# Nanobody substitutions at a helical face of a RelE/ParE family toxin

A tryptophan on a helix, close to two aspartates, marked the binding site on this bacterial type II toxin-antitoxin system RelE/ParE family toxin. Every complex described here was modeled, and every binding outcome is a prediction from those models rather than a measurement.

Target sequence: MRTTYVYGTEFWDFYNKQRPEVQDKIDWIIGLVRTLRMIPEKFFKHLEGSDGLFEIRIKAGRDIFRIICFFDEGYLIILLNGFQKKSAKTPRREIEKAERLKKNYYEDKSRK

Starting nanobody: EVQLVESGGGVVQPGGSLRLSCAASGFTFSRYIMSWVRQAPGKGPEWVSSIVRTGKYTYYADSVKGRFTISRDNSKNTLYLQMNSLRPEDTALYYCAREVPGNFGTYDKSSQGTLVTVSS

The predicted pose of the binder on its target:
Amino acid sequence: MRTTYVYGTEFWDFYNKQRPEVQDKIDWIIGLVRTLRMIPEKFFKHLEGSDGLFEIRIKAGRDIFRIICFFDEGYLIILLNGFQKKSAKTPRREIEKAERLKKNYYEDKSRK
Amino acid sequence: EVQLVESGGGVVQPGGSLRLSCAASGFTFSRYIMSWVRQAPGKGPEWVSSIVRTGKYTYYADSVKGRFTISRDNSKNTLYLQMNSLRPEDTALYYCAREVPGNFGTYDKSSQGTLVTVSS
């Protein structure tokens, strides 16, 4: 079972704007990712070309939401959530943003 | 004051059933993901099941999947755990917990626990 930590404000800014039904589904999928020993690829996959980033995929109606995350010492660190209507791939700029946030996470951790 | 008060524990034979309840007060129950956690003698806490804020989605530890059902009634501020087909390894102190918003899988308030003993 994995402990989850949300880093920064990007995920919460997105999450708090969503309808309750969408929030429930996000909560559920994160719960599955935290607790399953083997996570089905439809919910969770490595982001190709990234430095250890993964995405959690959540389908809500016609929309696909993506949460970019990574593992640190067995913790699942959530960085940001993207809204995606028309593309199967996470844009490169979102990956680069997430890599910057991951760097910031480790810098913050070392100052503590 | 935030309170979580559980009930429904007891002694049952293998194959038996119990229903646990957890009454919540002092906070807006419907805004929290709720969980059941158990602790067997001499072991650390083991997550059992969780339920999203509206009750629409649930998830379970592999060890209880198919036997236990979590539910909630937000109008009564109450969380439930129906435990069927109980086994001796289900013997534990069971408590309910609310998740910290923003820290999935972390609890900031737990009940004291109710003992469930499964023995022949």

Numbering is sequential along each chain and follows no antibody scheme. At the start, the target's Trp28 touched nanobody residues Val52, Tyr57 and Thr58, in and beside CDR2. The target's Asp24 and Asp27 paired with nanobody Thr54 and Arg53, respectively, while Phe104 of CDR3 lay against a largely hydrophobic patch. Each round was compared with the parent, the best design up to that point.

## CDR3 at the hydrophobic patch

In round 1, F104L was predicted to be neutral, and Phe104 stayed. The ring had rested against the target's Thr4, Val6, Phe11, Trp12, Asp27, Ile30 and Ile78. Leucine packed against target Ile30 and Arg34 and made backbone hydrogen bonds with Thr4, while nanobody Val52 lost contact with target Asp27. The new bonds may have offset the lost packing.

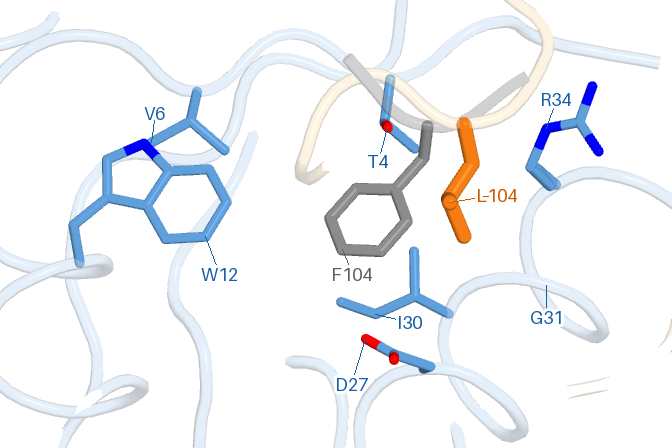
F104L beside target Thr4, Val6, Trp12, Asp27, Ile30, Gly31 and Arg34, with the old side chain gray, the new one orange and target residues blue. The close-ups each come from a single predicted structure, whose polar contacts are dashed; only those that persist from model to model count as bonds in the text.

## CDR2 along the target helix

R53Y, in round 2, ranked far worse. Arginine had formed a salt bridge with target Asp27 and a hydrogen bond with Gln23, whereas the variant could not be placed reliably. Tyrosine carries no positive charge, which probably mattered beside this acidic stretch.

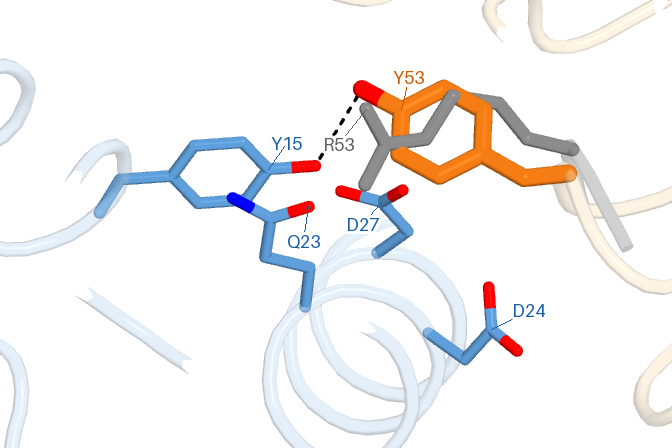
R53Y with target Tyr15, Gln23, Asp24 and Asp27.

Round 3 tried V52K, which was predicted to be severely damaging. Valine had nestled against the target's Asp24, Asp27 and Trp28, and no dependable binding mode emerged with lysine. Despite the nearby acids, the space may have been too tight for a long, charged chain.

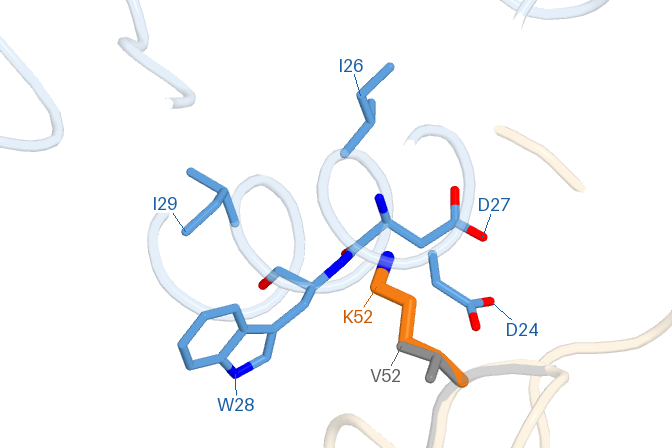
V52K overlaid on the parent's pose, with target Asp24, Ile26, Asp27, Trp28 and Ile29.

With V52H+T54N in round 4, the nanobody was much less likely to bind, by the model, and its position became uncertain. The pair replaced both the valine against the helix and the threonine hydrogen-bonded to target Asp24, so this round could not apportion the harm.

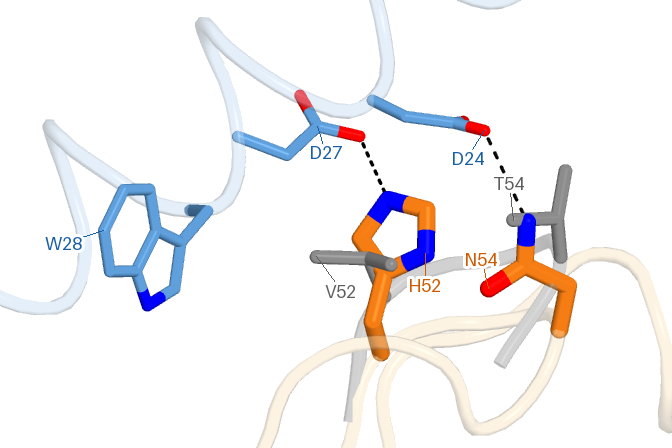
V52H+T54N near target Asp24, Asp27 and Trp28.

Y59K was predicted to destabilize the complex greatly in round 5. Tyrosine had covered the target's Gly31 and Thr35, while the lysine variant found no convincing placement. Glycine leaves a flat spot on a helix, which a ring plausibly covers better than a flexible, charged chain.

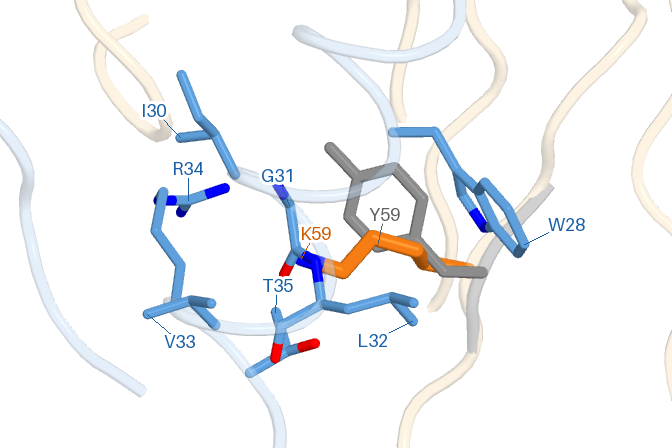
Y59K overlaid on the parent's pose, with target Trp28 and Ile30 through Thr35.

In round 6, V52L ranked far worse, and its contacts could not be assigned with confidence. Leucine is hydrophobic like valine, but it is longer and branches farther from the backbone. The fit against target Asp24, Asp27 and Trp28 therefore seemed to depend on shape.

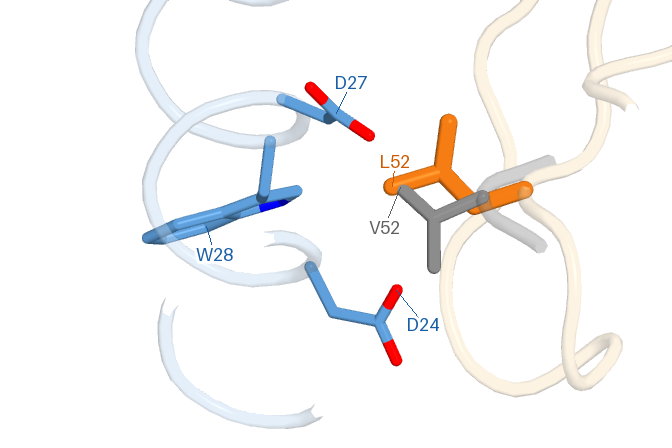
V52L beside target Asp24, Asp27 and Trp28.

Round 7, R53F+Y59N, was predicted to be strongly deleterious and gave no trustworthy complex. It removed both the charge facing target Asp27 and the ring over Gly31 and Thr35, and either loss could have been responsible. The starting design remained the parent.

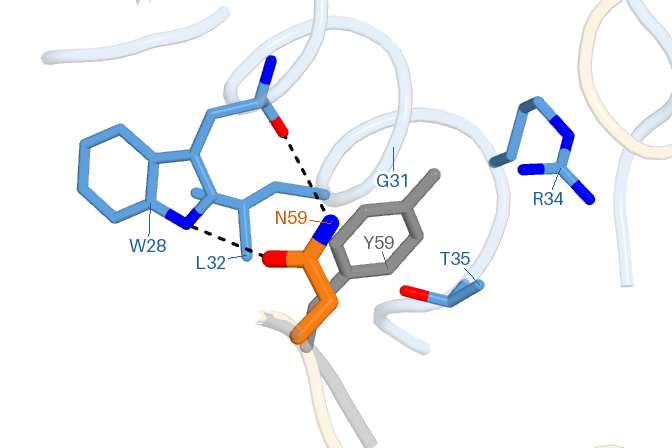
Y59N with target Trp28, Gly31, Leu32, Arg34 and Thr35.

## Around the target's Asp24 and Trp28

T54M+P101N was predicted to be beneficial in round 8 and became the parent. Threonine had touched and hydrogen-bonded to target Asp24. Methionine packed there too, made a backbone hydrogen bond with it and reached target Pro20. Elsewhere, nanobody Val52 lost contact with target Asp27, and Phe104 with target Thr4. Neither residue at position 101 touched the target consistently, but replacing proline can free a loop, so neither substitution could be credited alone.

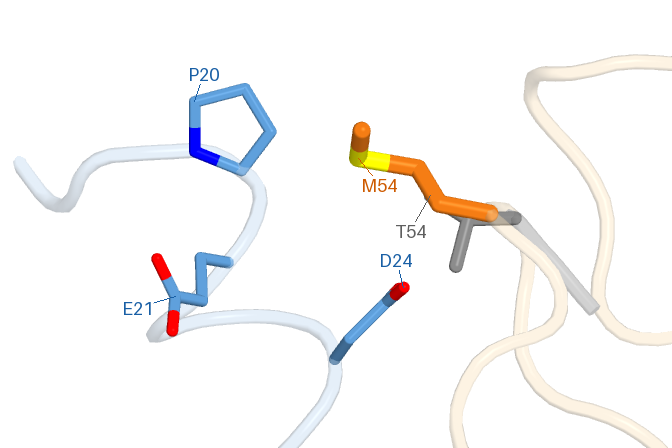
T54M near target Pro20, Glu21 and Asp24.

In round 9, M54S ranked better and was carried forward. Serine gave up methionine's packing and hydrogen-bonded to target Asp24. Nanobody Tyr59 gained contact with target Leu32, although Arg53 lost a backbone hydrogen bond to target Asp24. A small hydroxyl side chain suits a carboxylate and may have let the loop settle more comfortably.

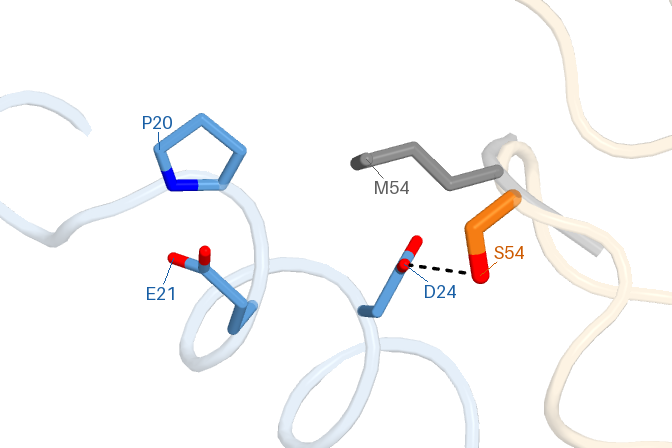
M54S near target Pro20, Glu21 and Asp24.

T58L, in round 10, made the design less likely to bind, by the model. Threonine's backbone hydrogen bond to target Trp28 gave way to a glancing contact. Threonine favors an extended backbone, so it may have held this strand in position for the bond.

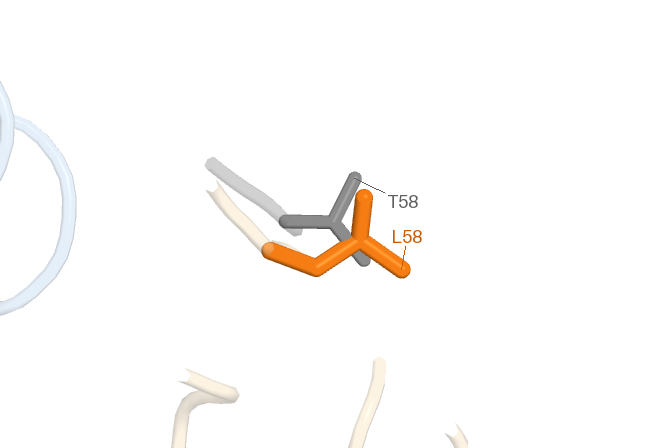
T58L, with no target residue close enough to be drawn.

## CDR3 and CDR1 beside the target's Trp12 and Asp27

Round 11 introduced G102L, which was predicted to be highly damaging. Glycine had only grazed target Trp12, and leucine packed against it. Nanobody Glu99 also gained a salt bridge with target Arg34, and Phe104 a backbone hydrogen bond to target Thr4. These added contacts did not explain the result; the loop may have needed a backbone shape that glycine adopts more easily.

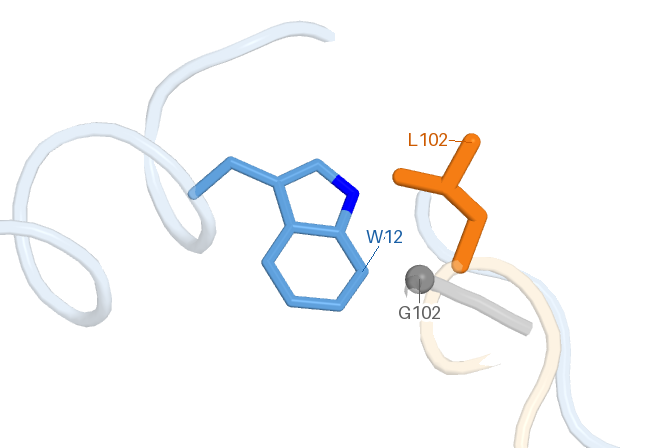
G102L beside target Trp12.

I33T was predicted to be tolerated in round 12, ranking about level with the parent, and Ile33 was kept. Isoleucine had leaned on target Asp27, which threonine scarcely reached. That packing apparently contributed little.

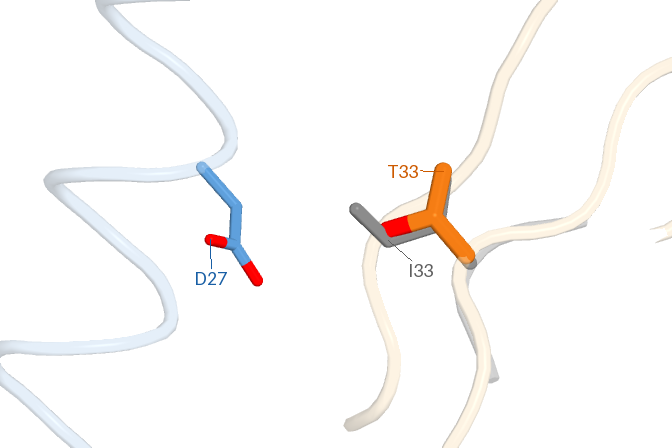
I33T beside target Asp27.

## The ends of the CDR2 contact

In round 13, Y59M ranked worse. Methionine preserved tyrosine's contacts with the target's Trp28, Gly31 and Leu32 but lost Thr35. A hydrophobic chain seemed a partial substitute, faring better than lysine had, without matching the breadth of the ring.

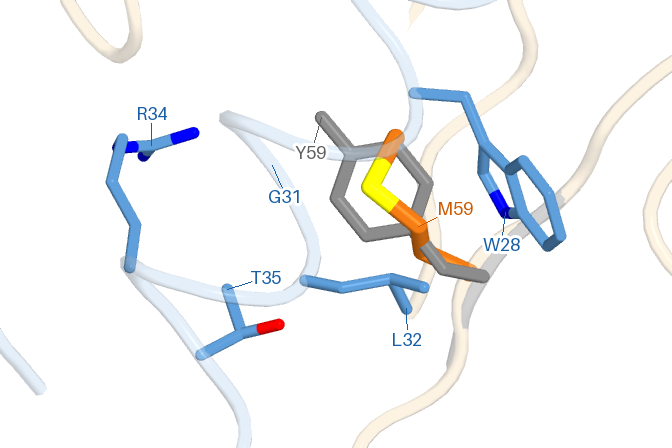
Y59M with target Trp28, Gly31, Leu32, Arg34 and Thr35.

S54N, in round 14, was predicted to destabilize the complex severely. Serine had hydrogen-bonded to target Asp24, but the asparagine variant had no reliable placement. Size alone was an unlikely cause, since methionine had been accommodated. The planar amide may have had the wrong geometry here.

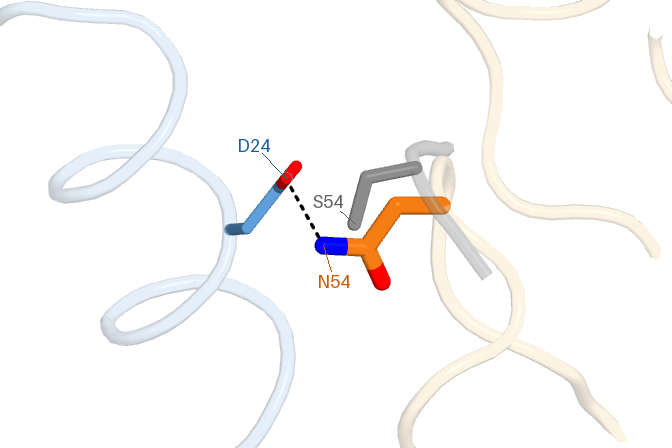
S54N beside target Asp24.

## Side chains around the target's Asp27 and Trp28

Round 15 tested F104W, which was predicted to be advantageous and became the parent. Tryptophan retained phenylalanine's packing against the target's Phe11, Trp12, Asp27, Ile30 and Leu79 and added a hydrogen bond to Asp27. Nanobody Arg53 also gained a salt bridge with target Asp24. The indole NH, a donor absent from phenylalanine and leucine, probably suited this hydrophobic patch with its acidic rim.

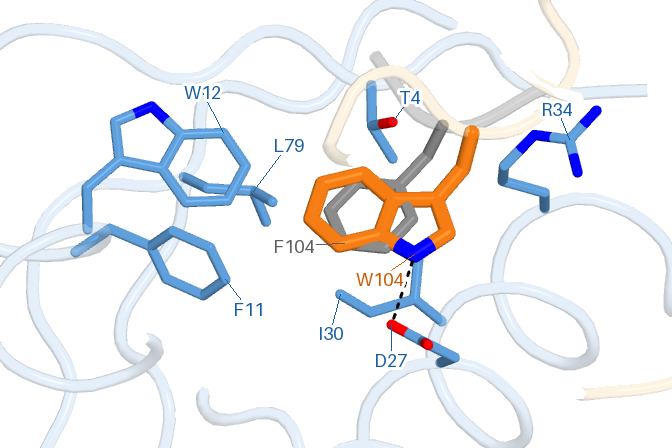
F104W among target Thr4, Phe11, Trp12, Asp27, Ile30, Arg34 and Leu79.

With Y57T in round 16, binding was far less likely, by the model. Tyrosine had spanned the target's Asp24, Lys25 and Trp28, and the variant could not be positioned with confidence. Threonine was presumably too short to cover that surface.

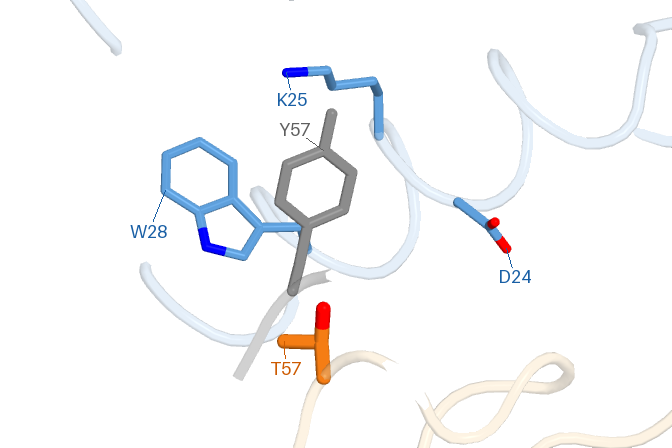
Y57T with target Asp24, Lys25 and Trp28.

In round 17, V52I was predicted to be deleterious, and valine stayed. Isoleucine still touched target Asp24, Asp27 and Trp28, but neighboring Arg53 lost its hydrogen bond to target Gln23. Sharing valine's branching may have made isoleucine less disruptive than leucine, while its extra carbon could have nudged the loop.

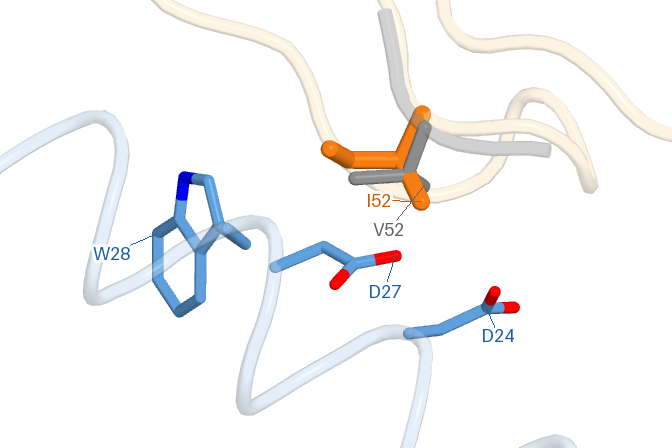
V52I beside target Asp24, Asp27 and Trp28.

## The whole interface

The best design came from round 15 and carried T54S+P101N+F104W relative to the start. It ranked far better than the starting nanobody, and its interface was predicted with confidence.

Final nanobody: EVQLVESGGGVVQPGGSLRLSCAASGFTFSRYIMSWVRQAPGKGPEWVSSIVRSGKYTYYADSVKGRFTISRDNSKNTLYLQMNSLRPEDTALYYCAREVNGNWGTYDKSSQGTLVTVSS

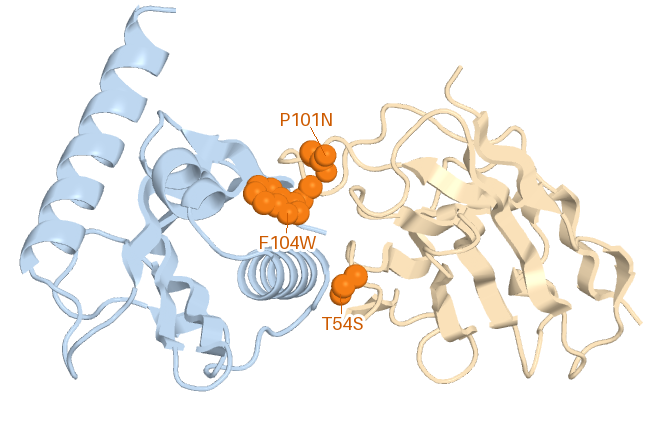
The whole final complex, with the target pale blue, the nanobody pale orange and side chains that differ from the start as orange spheres.

The predictions favored a binder that supplied partners for both target aspartates. In the final model, nanobody Arg53 formed salt bridges with target Asp24 and Asp27 and hydrogen bonds with Tyr15 and Gln23. The small, polar Ser54 bonded to target Asp24, and Trp104 bonded to target Asp27 while covering the hydrophobic patch.

Around the target's Trp28, the models preferred a compact valine at nanobody position 52, tyrosine rings at 57 and 59, and threonine at 58. Framework Trp47, never varied, lay against target Met1 and Thr35. Nanobody position 33 tolerated threonine, and the contribution of Asn101 was never isolated.

The predictions argued against enlarging Val52, exchanging Arg53 for an aromatic residue, placing asparagine at 54, removing either tyrosine ring, or putting leucine at 58 or 102, even where doing so added contacts.